Target, a PqqD family protein from Sphingomonadales (possibly a single domain of it): MKQIANDRKITKSGNHVETLVDDEIVLMHIDSGKFFSLSETSRRMWELLGEHDTLPSLVDAMAAEYEVKRGQCEAELTSVLLDLQERTLVTVS

Starting binder, a 113-residue nanobody: DVQLQASGGGSVQAGGSLRLSCVASQNLSRFIILGWYRQVPGSQRERVALISRASTQYAGSVEGRFTISRDNAKNSIYLQMNNLKPEDSAVYYCRADNFNSYWGQGTQVTVSS

A model of the two together, with the target as the first chain:
């Protein structure tokens, strides 16, 4: 299982253009022109990346906002962040 | 694999009521937000009602008339629609969201004046 170390920084890569369509952020990767829609909870996570740049901090914020179990939130959030990293939409350093 | 099955649509006179149901193939506790959306042909899909462990939210046009609820034992969410108006006519979709979106196939609601 892939993981993100607690002390790594998670930031938006800058390889994208963002726009809001209804309640969703649509990201366009600059080089490929591919689109990626963020769900409502992923949109909120995306907005929080400016304030929270580690996995534990981001998990704490999301779990508190939605009143969900921390362990489940961490697992699901890790999965989506790794997908965004693979798509070069976030960097983990 | 997540599947959502929406049902309960139909035709009703203005002022009437309908109850929509949506059954998920997994425990509802997996999802952070559950909700109902609707779409009229040629328009963008609009949010109608959302439910999370923390809160419920409603579109202003349906507040006081529609109620979202959930039954975790039946893996189901519901939309009770009262005092229906012709402008409520649309295809209604259920949605589940846990950083990824999952959509039901939709159920048609038609309100005649």
């Amino acid at each position: 299982m892939k993981q993100i170390a607690n002390d790594r920084k998670i930031t938006k890569s800058g390889n994208h253009v963002e726009t809001l369509v209804d309640d969703e952020i649509v990201l366009m990767h600059i080089d490929s022109g591919k689109f990626f829609s963020l769900s409502e909870t992923s949109r909120r996570m995306w907005e929080l990346l400016g304030e929270h740049d580690t996995l534990p901090s981001l998990v704490d914020a999301m779990a508190a906002e939605y009143e969900v179990k921390r362990g489940q939130c961490e697992a699901e959030l890790t999965s989506v962040l790794l997908d965004l990293q693979e798509r070069t939409l976030v960097t983990v350093s | 694999d997540v599947q959502l099955q929406a049902s309960g649509g139909g035709s009703v006179q203005a002022g009437g009521s309908l109850r929509l149901s949506c059954v998920a193939s997994q425990n509802l506790s997996r999802f952070i937000i559950l909700g109902w959306y609707r779409q009229v042909p040629g328009s963008q899909r609009e949010r109608v009602a959302l439910i999370s462990r923390a809160s419920t939210q409603y579109a202003g046009s349906v507040e006081g008339r529609f109620t979202i609820s959930r039954d975790n034992a039946k893996n189901s969410i519901y939309l009770q629609m009262n005092n229906l108006k012709p402008e409520d006519s649309a295809v209604y979709y259920c949605r589940a969201d846990n950083f990824n979106s999952y959509w039901g196939q939709g159920t048609q609601v038609t309100v005649s004046s």

The site is largely helical. It takes in the target's S39 to R43, a stretch from M62 to V68 and another from Q72 to D83, with the acidic run D22 to E24 alongside. Residues are numbered sequentially along each chain, with no antibody scheme. All structures and binding outcomes here are computed, and none has been measured. Each round edits the running best, initially the starting nanobody, and is judged against it.

Round 1. Is binding gained or reduced with I33->D?

Prediction: Reduced, by a lot. I33, in the binder's CDR1, rests against the target's E40, T41 and Y66, and with aspartate there the model cannot place the binder reliably. Putting a negative charge in a snug spot beside E40 is the likely problem. The edit is dropped.

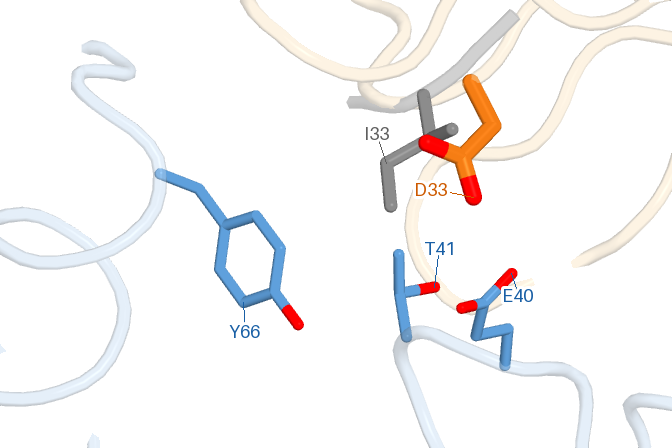
I33->D beside target E40, T41 and Y66, with the old side chain in gray, the new one in orange and target residues in blue. These views use one predicted model apiece and draw its polar contacts as dashes; the description keeps to bonds found in a majority of the models.

Round 2. Might the variant with I33->L and L50->F be expected to bind more poorly?

Prediction: No, binding should be similar. Leucine keeps isoleucine's contacts with target E40, T41 and Y66, and position 50 in CDR2 only grazes E40 either way. Both swaps stay hydrophobic, and neither is kept.

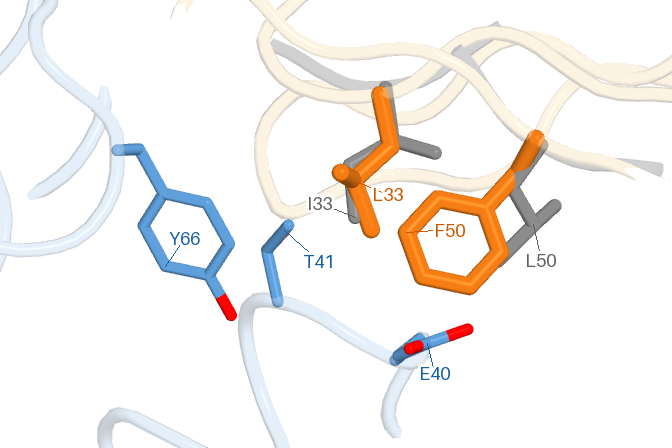
I33->L and L50->F, with target E40, T41 and Y66.

Round 3. Is the N100->H variant a weaker or stronger partner for the target?

Prediction: Stronger, it appears. N100, in CDR3, hardly reaches the target's S39, whereas histidine settles against V80. The binder's neighboring F99 also picks up target C73. The flat ring probably covers this surface better than a small amide can. This becomes the running best.

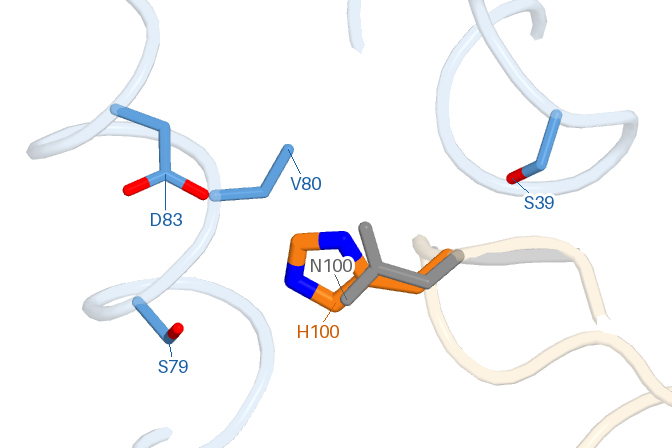
N100->H, with target S39, S79, V80 and D83.

Round 4. Does the S29->D variant gain or lose affinity compared with the running best?

Prediction: Neither, affinity is about the same. The backbone of S29, in CDR1, hydrogen-bonds to the target's Q72, while aspartate makes no lasting contact. That bond seems to count for little. S29 stays.

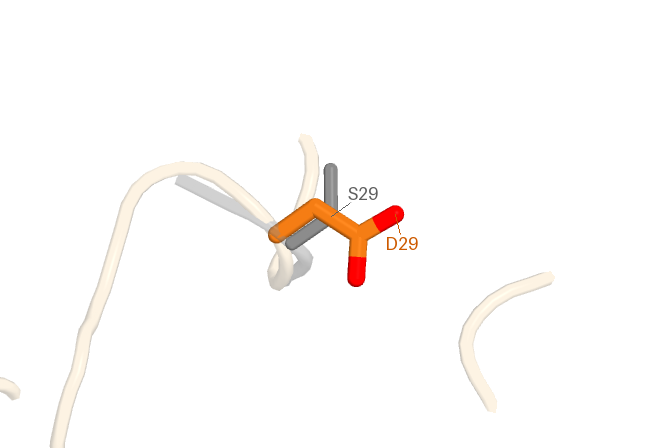
S29->D, with no target residue near enough to draw.

Round 5. True or false: would the I32->V variant outperform the running best?

Prediction: False, it would fall far short. In CDR1, I32 touches the target's T41, Y66 and V68. Valine, one carbon smaller, keeps the first two but misses V68, and the binder's S29 loses its bond to Q72. Isoleucine's extra reach probably helps seat the loop, though the penalty is large for so small a change. I32 stays.

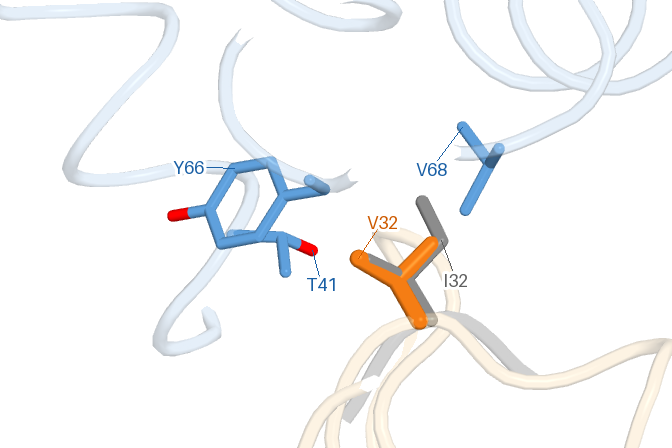
I32->V, with target T41, Y66 and V68.

Round 6. Quick sanity check on F99->L: gain, loss, or wash?

Prediction: A large loss. F99, in CDR3, nestles among the target's T41, S42, M62, C73, E76, L77 and V80, while its backbone hydrogen-bonds to S39, T41 and S42. Leucine gives up M62, C73 and the S39 bond, and several CDR1 contacts go too. It seems too small to fill this largely hydrophobic pocket, so F99 stays.

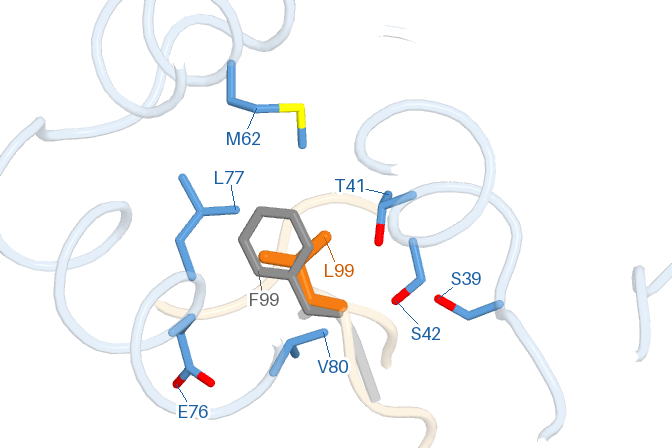
F99->L, with target S39, T41, S42, M62, E76, L77 and V80.

Round 7. Is binding gained or reduced with N98->L?

Prediction: Sharply reduced. N98, in CDR3, only brushes the target's T41 and E76, yet leucine leaves the model without a dependable binding arrangement. Such light contacts don't explain the result, though asparagine may help shape the loop between D97 and F99. The edit is dropped.

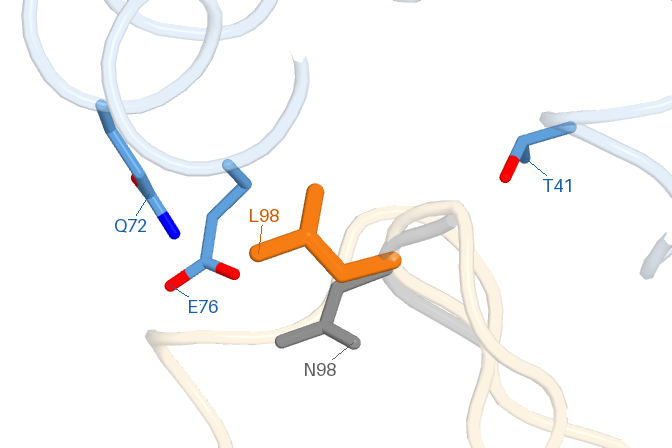
N98->L, with target T41, Q72 and E76.

Round 8. Might the D97->H variant be expected to bind more poorly?

Prediction: Yes, much more poorly. D97, in CDR3, hydrogen-bonds to the target's S39 and T41 and to the backbone of E40 and T41. With histidine, no convincing complex emerges. A compact carboxylate is well suited to the exposed backbone NH groups at the start of a helix, and a bulkier ring probably cannot stand in. D97 stays.

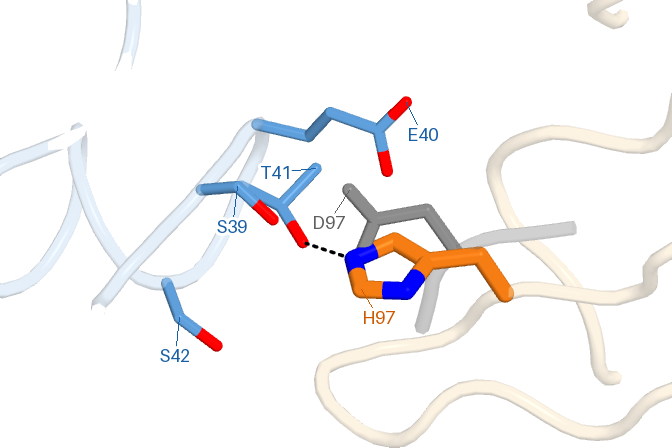
D97->H, with target S39, E40, T41 and S42.

Round 9. Is the H100->L variant a weaker or stronger partner?

Prediction: Weaker, it appears. Leucine loses histidine's contact with target V80 and only skims S39, much as asparagine did. Contacts gained and lost elsewhere give a mixed picture. Hydrophobicity alone seems insufficient here, and a flat, polar ring may better suit a spot near target S79 and D83. H100 stays.

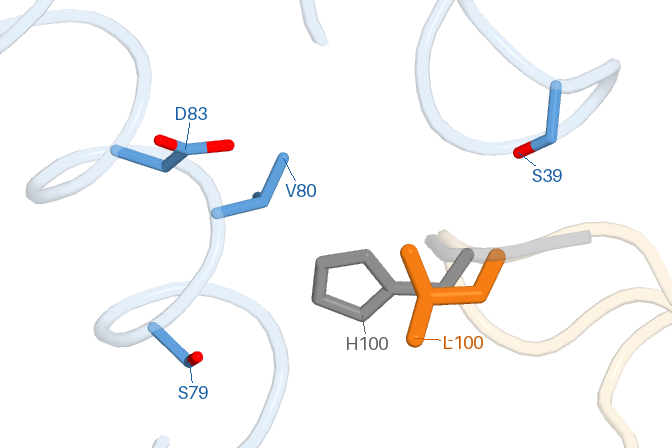
H100->L, with target S39, S79, V80 and D83.

Round 10. Does the R53->Y variant gain or lose affinity compared with the running best?

Prediction: It loses affinity. R53, in CDR2, lies along the target's E67. Tyrosine contacts V68 instead, and the binder's I32 loses its own hold on V68. Removing a positive charge beside a glutamate may hurt, as may disturbing I32. R53 stays.

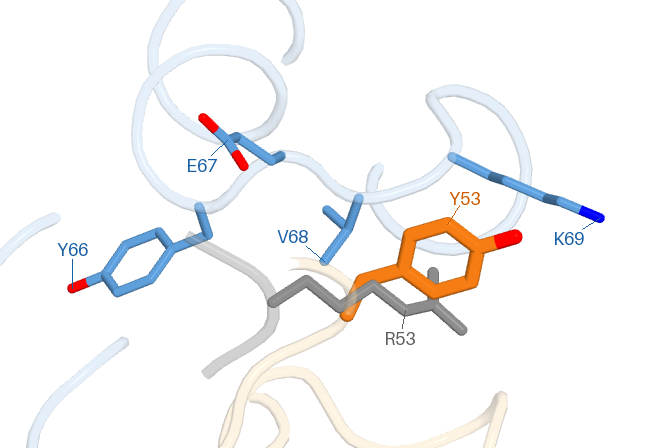
R53->Y, with target Y66, E67, V68 and K69.

Round 11. True or false: would the D97->Y variant outperform the running best?

Prediction: False, it would underperform. The binder docks differently, with tyrosine bonding to the backbone of target E18 and touching T19. Aspartate's bonds to target S39, E40 and T41 are gone, suggesting that a large ring cannot fit the original spot. The edit is dropped.

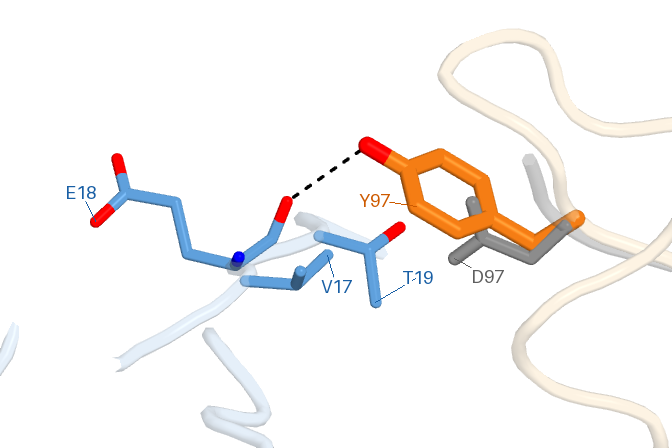
D97->Y, with target V17, E18 and T19, and the old binder overlaid on the variant's pose.

Round 12. Quick sanity check on F31->N with F99->V: gain, loss, or wash?

Prediction: A large loss. The binder shifts to another pose, where valine holds none of F99's pocket contacts. Position 31 in CDR1, formerly just grazing target Q72, now meets target I30. Round 6 makes the shrinking of F99 the natural suspect, but the two edits cannot be separated here. Both are dropped.

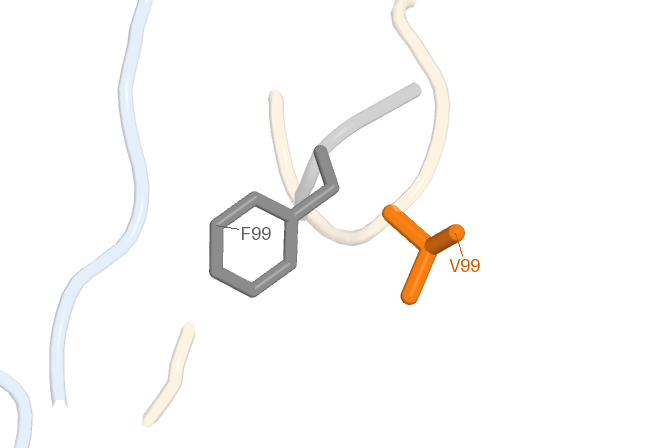
F99->V, with the old binder overlaid on the variant's pose and no target residue near enough to draw.

Round 13. Is binding gained or reduced with S101->G?

Prediction: Gained. S101, in CDR3, lies at the fringe of the target's E24 and S39, and glycine only skims S39. The new contacts are next door, where the binder's N98 meets target E76 and H100 adds target S79. Glycine's backbone freedom may let the loop settle closer. This becomes the running best.

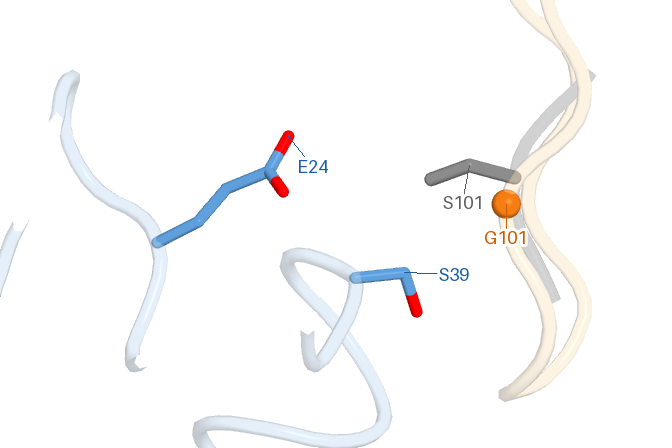
S101->G, with target E24 and S39.

Round 14. Might the A54->W variant be expected to bind more poorly?

Prediction: Yes, poorer binding is expected. Alanine and tryptophan both touch the target's E67 from CDR2, so the bulk adds no partner. The binder's F99 gains target Y66 but loses its S39 bond, while I33 loses Y66 and N98 loses E76. The big ring may nudge the loops out of place. A54 stays.

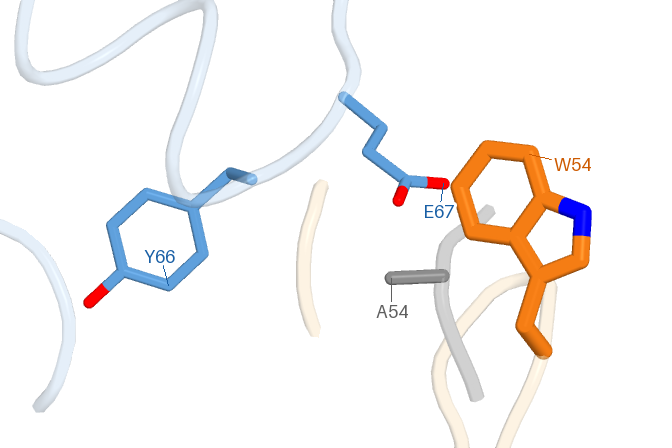
A54->W, with target Y66 and E67.

Round 15. Is the F31->Y variant a weaker or stronger partner?

Prediction: Apparently neither. Both rings make only glancing contact with the target's Q72, and the added hydroxyl finds no partner across the interface. F31 stays.

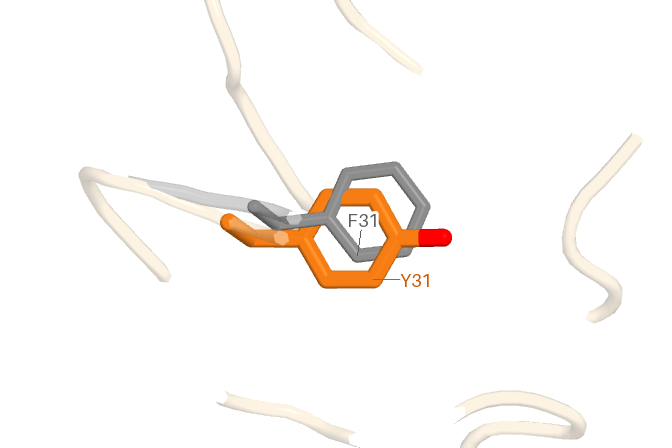
F31->Y, with no target residue near enough to draw.

Round 16. Does the I33->T variant gain or lose affinity compared with the running best?

Prediction: It loses affinity. Threonine keeps target Y66 but lets go of E40 and T41, and the binder's F99 loses target S42. As in round 1, a polar group seems a poor match for this spot. The edit is dropped.

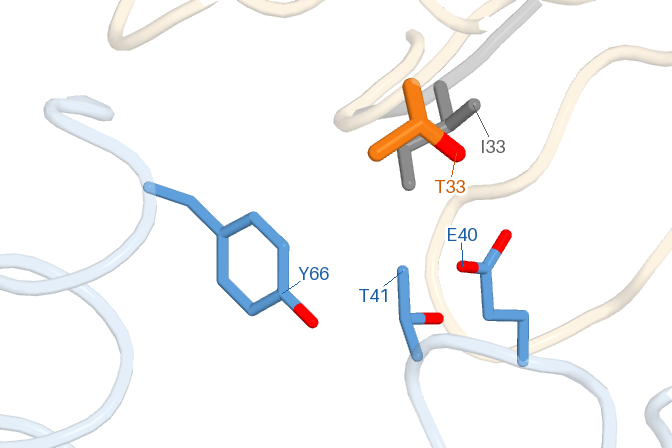
I33->T, with target E40, T41 and Y66.

Round 17. True or false: would D97->Y, now alongside G101, outperform the running best?

Prediction: False, it would underperform badly. Aspartate's bonds to target S39, E40 and T41 are again sacrificed, and this time the model finds no trustworthy alternative placement. That casts doubt on the pose from round 11 and reinforces the case for a small hydrogen-bond acceptor. D97 stays.

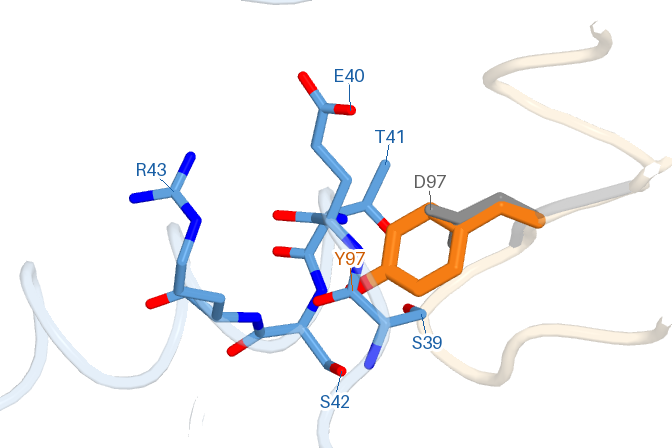
D97->Y, with target S39 to R43, and the variant overlaid on the earlier design's pose.

Round 18. Quick sanity check on I33->V with T56->I: gain, loss, or wash?

Prediction: A gain. Valine keeps target T41 and Y66 while withdrawing from E40. The binder's A54 now reaches target Y66, and its R95 reaches S39. Position 56, in CDR2, has no persistent target contact before or after. A smaller nonpolar side chain at 33 may allow a closer fit, but neither edit was tried alone, so the credit is unresolved. Both enter the running best.

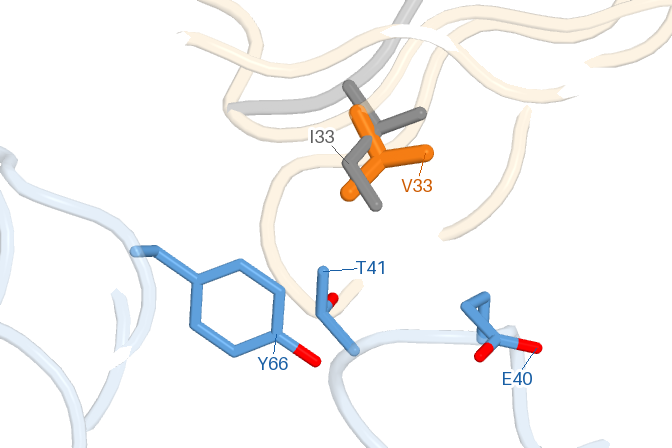
I33->V, with target E40, T41 and Y66.

Round 19. Is binding gained or reduced with V33->T?

Prediction: Reduced. Threonine has nearly valine's shape, with a hydroxyl replacing a methyl, yet it loses target T41 and keeps only Y66. The binder's R95, N98 and F99 each shed a contact too. With size matched, polarity is the likely cause. V33 stays.

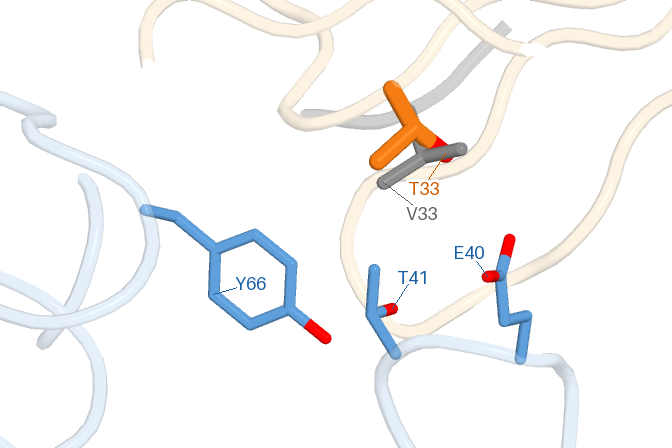
V33->T, with target E40, T41 and Y66.

The best design overall comes from round 18. It carries I33->V, T56->I, N100->H and S101->G, has a confidently modelled interface, and is predicted to bind far better than the starting nanobody.

Final binder: DVQLQASGGGSVQAGGSLRLSCVASQNLSRFIVLGWYRQVPGSQRERVALISRASIQYAGSVEGRFTISRDNAKNSIYLQMNNLKPEDSAVYYCRADNFHGYWGQGTQVTVSS

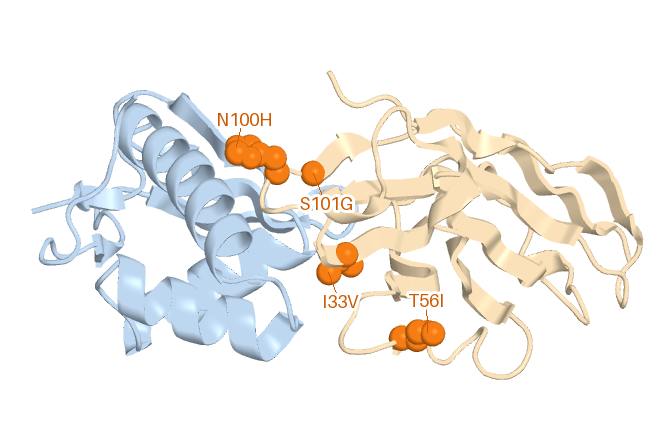
The final complex, with the target in pale blue, the binder in pale orange and side chains that differ from the start as orange spheres.

So what does this target want? The predictions favor a binder anchored through CDR3, with aspartate at 97 to bond with the target's S39 to T41 and phenylalanine at 99 to fill the pocket lined by target M45, M62, C73, L77 and V80. Around these they favor asparagine at 98, glycine at 101 and histidine at 100, which in the final model lies against target F36, S79 and V80 and hydrogen-bonds to D83.

In CDR1, the predictions favor nonpolar side chains over the target's T41 and Y66: isoleucine at 32, long enough to reach V68, and an aliphatic residue such as valine at 33. In CDR2 they favor arginine at 53 and a small residue at 54, both beside target E67. The binder's R47 and R95 form modelled salt bridges with target E40 and E24, though neither was edited.

The changes predicted to weaken binding, and so the ones to avoid, are polarity or negative charge at binder position 33, smaller side chains at 32 or 99, bulky rings at 53, 54 or 97, and leucine at 98 or 100.